Scientist: The target is a carboxylesterase family protein from Actinomycetes. Its site combines helices and loops rich in aromatic and other nonpolar residues.

Target sequence: MPAKDYKPAVRQAYGMQVDAVLKRYPLKAPAGQTLAAVKTDSIWSAPTLDTARALSRWTSTRMFEFAEQKTPWYAGYPKPSFPAAAQHMAELPYLFDLALFDKLSPRQADLSDRLIAAWTRFAATGDPNGGGERVWPRLHDDRGQAGWHVQSLTSGPWRRADFVKDHHYRFWSVGDTRSHRA

Starting minibinder, 91 residues: MSIYIMVRLEFPDDADDEDIEDAEEYLEENYYSVEELDEEEKEEMKKLAKEMSEQMDERARKFTGKKNPKLKKTILLFYNEDDGKYYALII

The two are predicted to dock like this:
């Protein structure tokens, strides 16, 4: 995407919010990557944290961000010319044996084992922790932003993400409303 | 593929039924039902959700050594790019 097309694309997608979006997402990277970050935060990052916060009031909730680069692509389809790391189902081929995605590389398989172990512990015990992984605590909505824990899951050490800042959560968040249905 | 899973919720065998009911009520008020998708999209999402649930149930059985351990409830929350709506599928 050429740089000249960035502001028109943001206006088409976000209408009257275009100036507020451009202030938070200045064109510092290629326009396509910058627009993908805007869409990821508005469509995925904010609604996911909104939902995790709401559900944490009723159940033991853990939230994560899957931040791994160079993830499997759809089986039998050409890879895009841009990085696939912004793909919205990137963790699924690590957790599940699905024909939808390409096979894992050996490095990806190591991460897959760690993820499967954590999800299996959670499914069996209600607690994903163990196996020498750094602690992944519960999300607590009733403790304010300090309690909105999001674990960053990568091939490296797992740790708390600065999710509110990284994704402009306060700008996109609609809180505990029916906006997800709209 | 224009449908993207954004959240997967799993309730372990010992989850409190009242908490599950409260969570389901929240989701019913804030998400579209999968039944509002066209038939092809609905069946695709149901098939994917069943496949994932079966793999997790098998893993939990192997981990616990129980004869028939399974997740009490699995909920998929997903985004449909074609209509810009968020949906819930409860298994």

How are variants judged?

Colleague: Every structure and outcome here is computed, not measured. Each mutation is in the binder, and each variant is compared with the current lead, initially this starting design.

Scientist: Rank M to Q at position 52, with L to K at 71, against the start.

Colleague: The start is predicted to bind far more strongly. Its M52 rests on target F96, and its L71 on target A123. Polar replacements may spoil that packing, but the variant cannot be placed reliably.

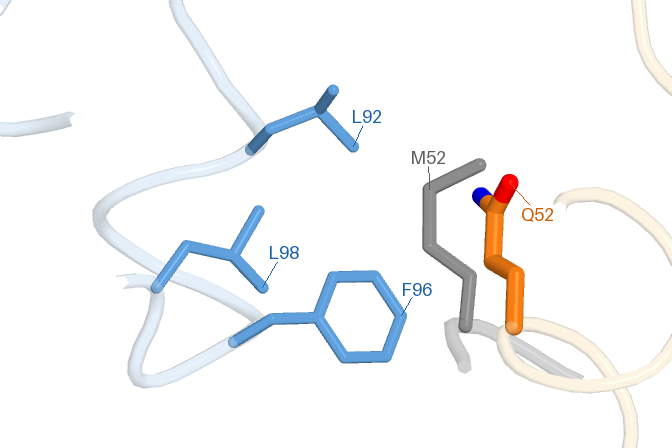
M to Q at position 52 near target L92, F96 and L98, with the old side chain gray, the new orange and target residues blue. In every panel, a dashed line is a polar contact in that particular model; the text follows the consensus of the predictions, so the two can differ.

Scientist: How does N to W at position 30, with R to F at 59, compare?

Colleague: Predicted binding is far weaker. Binder R59 hydrogen-bonds to the target's L95 backbone, which phenylalanine's side chain cannot do, while N30 only grazes the target. Without a dependable pose, either mutation could be responsible.

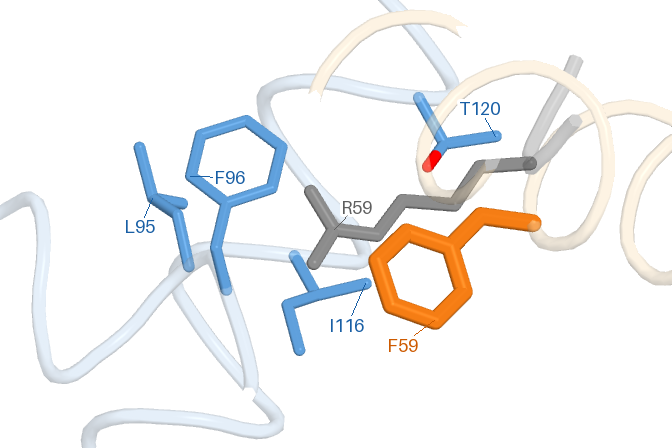
R to F at position 59, with target L95, F96, I116 and T120.

Scientist: Take R to L at position 8 and L to W at 71. Gain, loss or no real change?

Colleague: No real change is predicted. The pose shifts: binder position 8 trades target F96 for R62, F122 and P128, while position 71 leaves target A123.

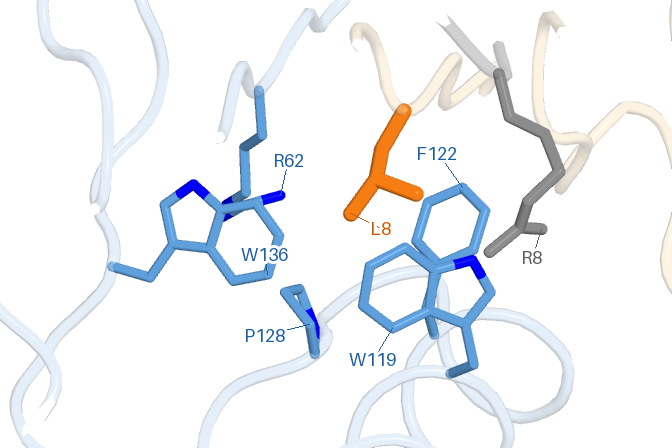
R to L at position 8 near target R62, F122 and P128, with the old binder overlaid on the new pose.

Scientist: Is Y to E at position 31, with M to A at 52, a gain-of-binding variant?

Colleague: No, a large loss is predicted, with no trustworthy pose. Binder Y31 normally hydrogen-bonds to target T51, and alanine probably covers target F96 less well than methionine does.

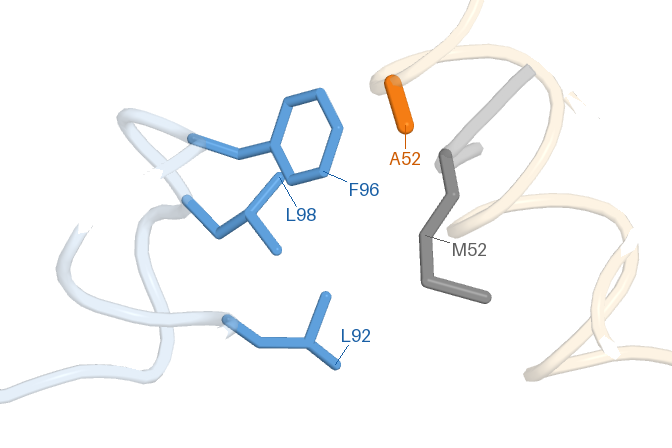
M to A at position 52, with target L92, F96 and L98.

Scientist: Where does V to Q at position 7, with P to F at 69, rank?

Colleague: It appears stronger in the prediction and becomes the current lead. Binder Q7 keeps valine's contact with target T48, F69 newly reaches target A124, and binder Y26 gains target T51. Added packing may help, though neither mutation is isolated.

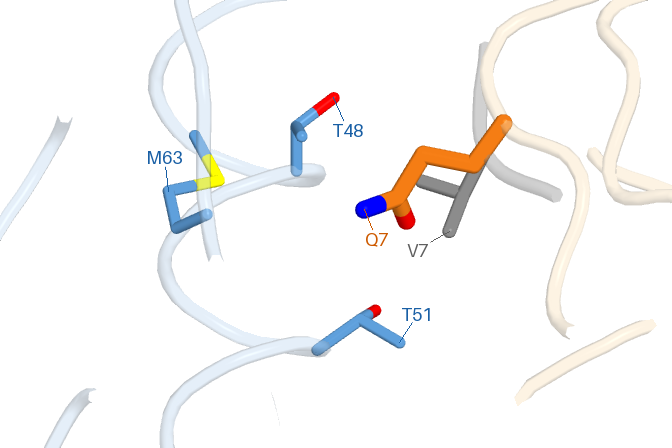
V to Q at position 7, with target T48, T51 and M63.

Scientist: Compare D to K at position 22, plus D to P at 38, with that lead. Which binds more tightly?

Colleague: The variant, by prediction, so both mutations carry forward. Binder position 22 lies against target W58 before and after; lysine may suit that aromatic face better. Position 38 makes no steady contact either way. Binder D13 gains a backbone hydrogen bond with target A123, while binder L9, F69 and L71 lose packing.

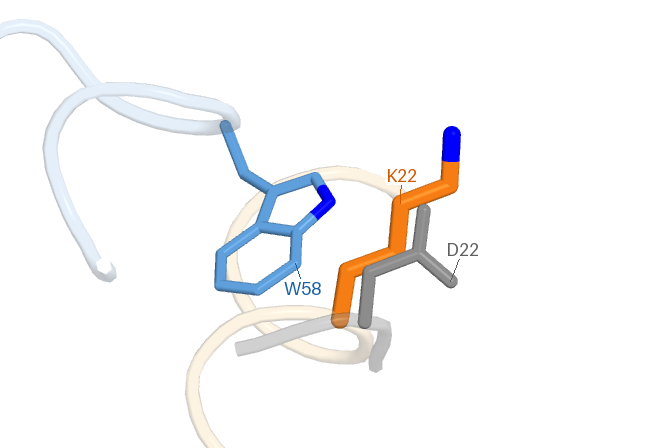
D to K at position 22, with target W58.

Scientist: Say we introduce Y to D at position 31 and Q to Y at 55. What happens?

Colleague: A large predicted loss, in a different pose. The hydrogen bonds from binder Y31 to target T51 and from binder Q55 to the target's D97 backbone disappear. The new tyrosine meets target P47 and D50 instead.

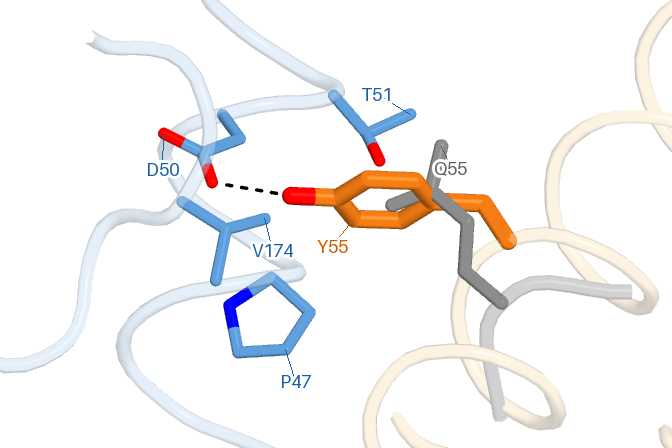
Q to Y at position 55 near target P47, D50 and T51, with the old binder overlaid on the new pose.

Scientist: Does R to F at position 8, with E to I at 10, gain binding?

Colleague: No, it is predicted to be neutral. Binder F8 still meets target F96, and I10 keeps target F122 while adding A123. More nonpolar surface brings no evident benefit here.

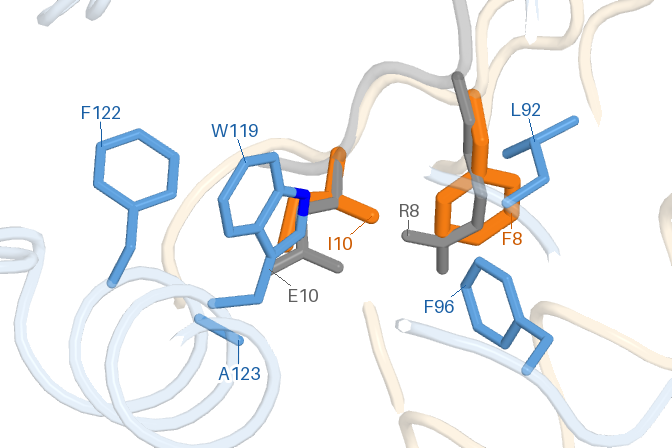
R to F at position 8 and E to I at 10, with target F96, F122 and A123.

Scientist: Rank I to L at position 3, with M to I at 52, against the current lead.

Colleague: The lead is modelled as stronger. Binder position 3 stays marginal, while I52 keeps target F96 but loses L98, perhaps lacking methionine's reach. Binder D13 also loses its backbone bond.

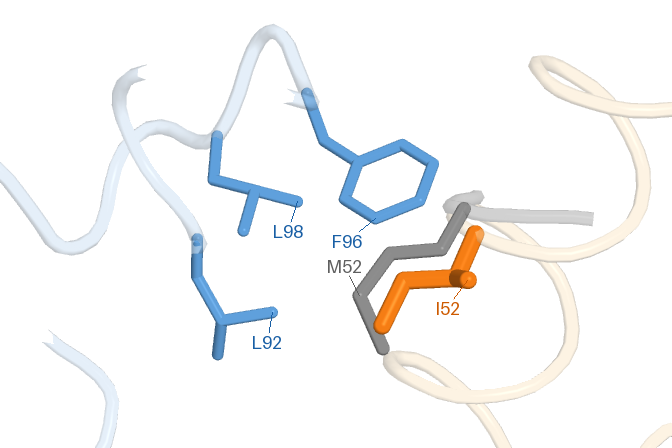
M to I at position 52, with target L92, F96 and L98.

Scientist: Which binds more tightly, the lead or A to V at position 23 with F to Y at 63?

Colleague: Neither; the predictions look equivalent. Binder V23 settles against target L55 and W58, which alanine only brushes, and binder Y63 keeps phenylalanine's contacts with target T120, R121 and A124. The lead stays.

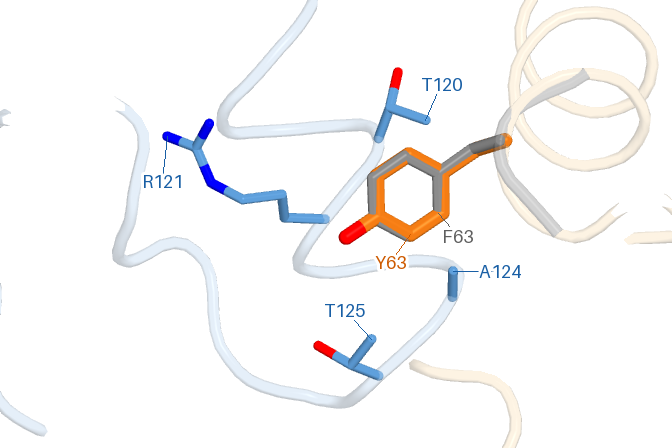
F to Y at position 63, with target T120, R121 and A124.

Scientist: M to W at position 56, with Y to F at 79: gain, loss or no change?

Colleague: A large computed loss. Binder W56 keeps target F96 and W119 and adds T120; binder F79 keeps target I43 and adds W44. Binder E10 leaves target F122, but the contacts hardly explain such a drop.

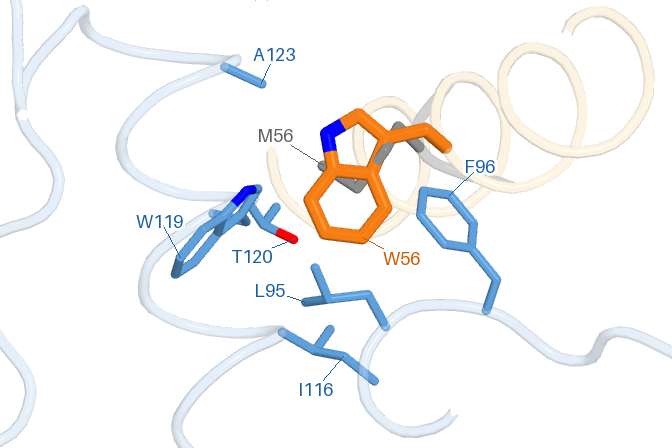
M to W at position 56, with target F96, W119 and T120.

Scientist: Should E to D at both positions 10 and 36 count as a gain?

Colleague: No, predicted binding falls. Aspartate is shorter at the same charge, so reach may matter: binder position 10 now only skims target F122, and position 36 loses its faint touch on target R181. Binder D13's backbone bond goes too.

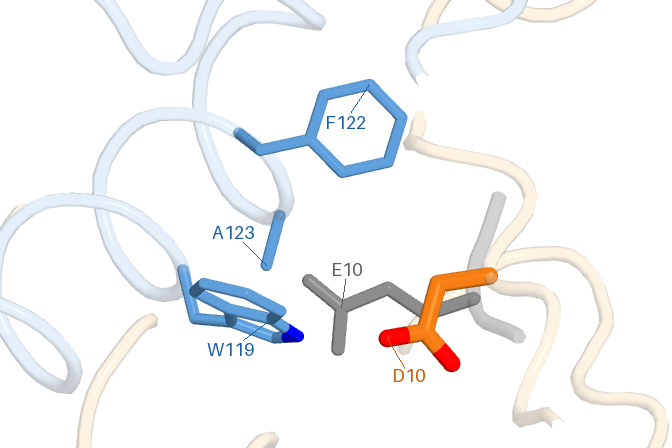
E to D at position 10, with target W119, F122 and A123.

Scientist: How does Y to W at position 32, with Q to G at 55, rank?

Colleague: Far below the lead in predicted binding. Binder W32 retains target H180 and R181, adding a hydrogen bond to the H180 backbone. Glycine, however, loses the bond to target D97 and most contact with F96, and may loosen the binder's helix.

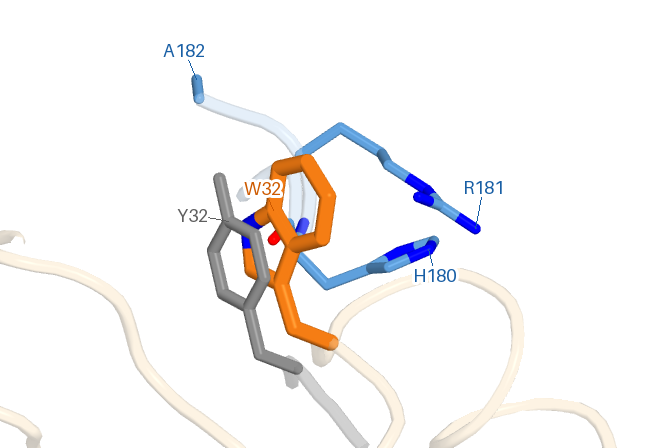
Y to W at position 32, with target H180, R181 and A182.

Scientist: Compare E to Q at position 29, plus Y to F at 86, with the lead.

Colleague: The lead is expected to bind more tightly. Binder position 29 remains peripheral. F86 still touches target I43 but lacks the hydroxyl to bond with its backbone, a plausible cost.

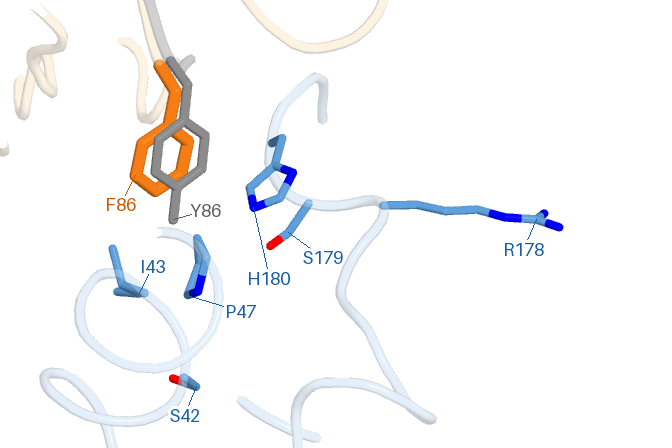
Y to F at position 86, with target I43, P47, R178 and H180.

Scientist: Say we make I to F at position 3 and L to V at 48. Any change?

Colleague: A predicted loss. Binder position 3 merely swaps a glancing contact with target Y74 for one with M89. The shorter V48 no longer reaches target L98, and binder D13 again loses its bond.

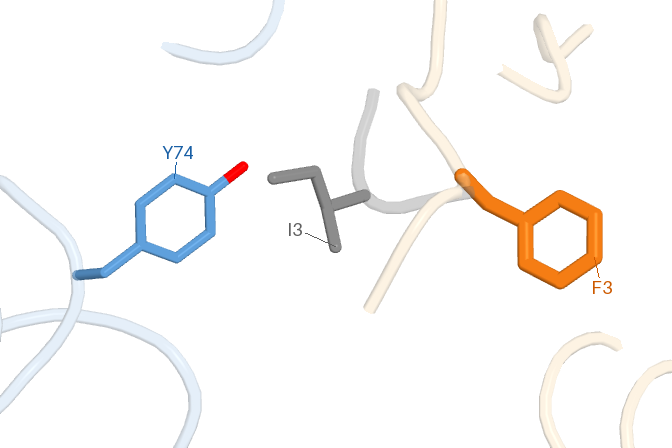
I to F at position 3, with target Y74.

Scientist: Is K to D at position 22, with F to P at 69, a gain-of-binding variant?

Colleague: No, restoring these starting residues weakens predicted binding. Binder D22 still meets target W58, and position 69 loses its light touch on target A123. The pose shifts, taking binder R8 off target F96, and binder E10 and P12 off target F122. Either reversion could contribute.

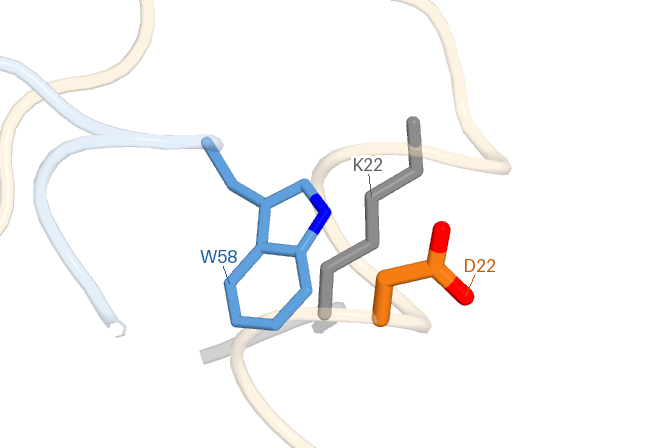
K to D at position 22, with target W58.

Scientist: Which design is best overall?

Colleague: The current lead, predicted to bind far more strongly than the start. It carries V to Q at position 7, D to K at 22, D to P at 38 and P to F at 69.

Final sequence: MSIYIMQRLEFPDDADDEDIEKAEEYLEENYYSVEELPEEEKEEMKKLAKEMSEQMDERARKFTGKKNFKLKKTILLFYNEDDGKYYALII

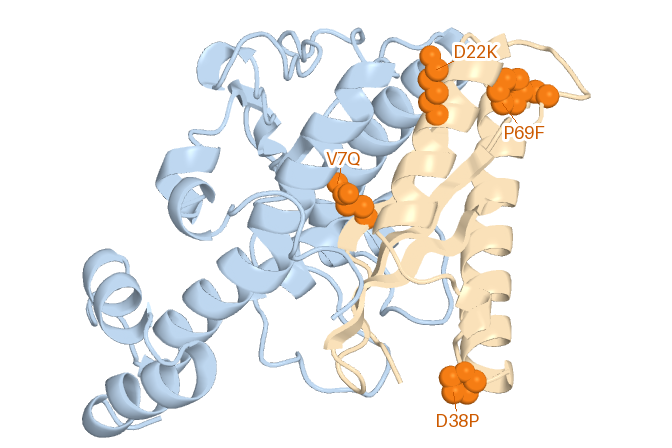
The final complex, with the target pale blue, the binder pale orange and side chains differing from the start as orange spheres.

Scientist: What does this target want from a binder?

Colleague: Mutations come in pairs here, so individual preferences are inferences. The predictions favor long, flexible nonpolar side chains, binder L48, M52 and M56, over target F96, L98 and W119. They favor hydrogen-bonding groups too: binder Q55, R59 and Y86 to the backbone of target D97, L95 and I43 respectively, and binder Y31 to target T51.

Around these, they favor binder K22 against target W58, E10 reaching target F122, D13's backbone paired with target A123, and an aromatic ring at binder position 63. They argue against shortening the nonpolar core or making it polar, removing those hydrogen bonds, or adding bulk just to make more contacts.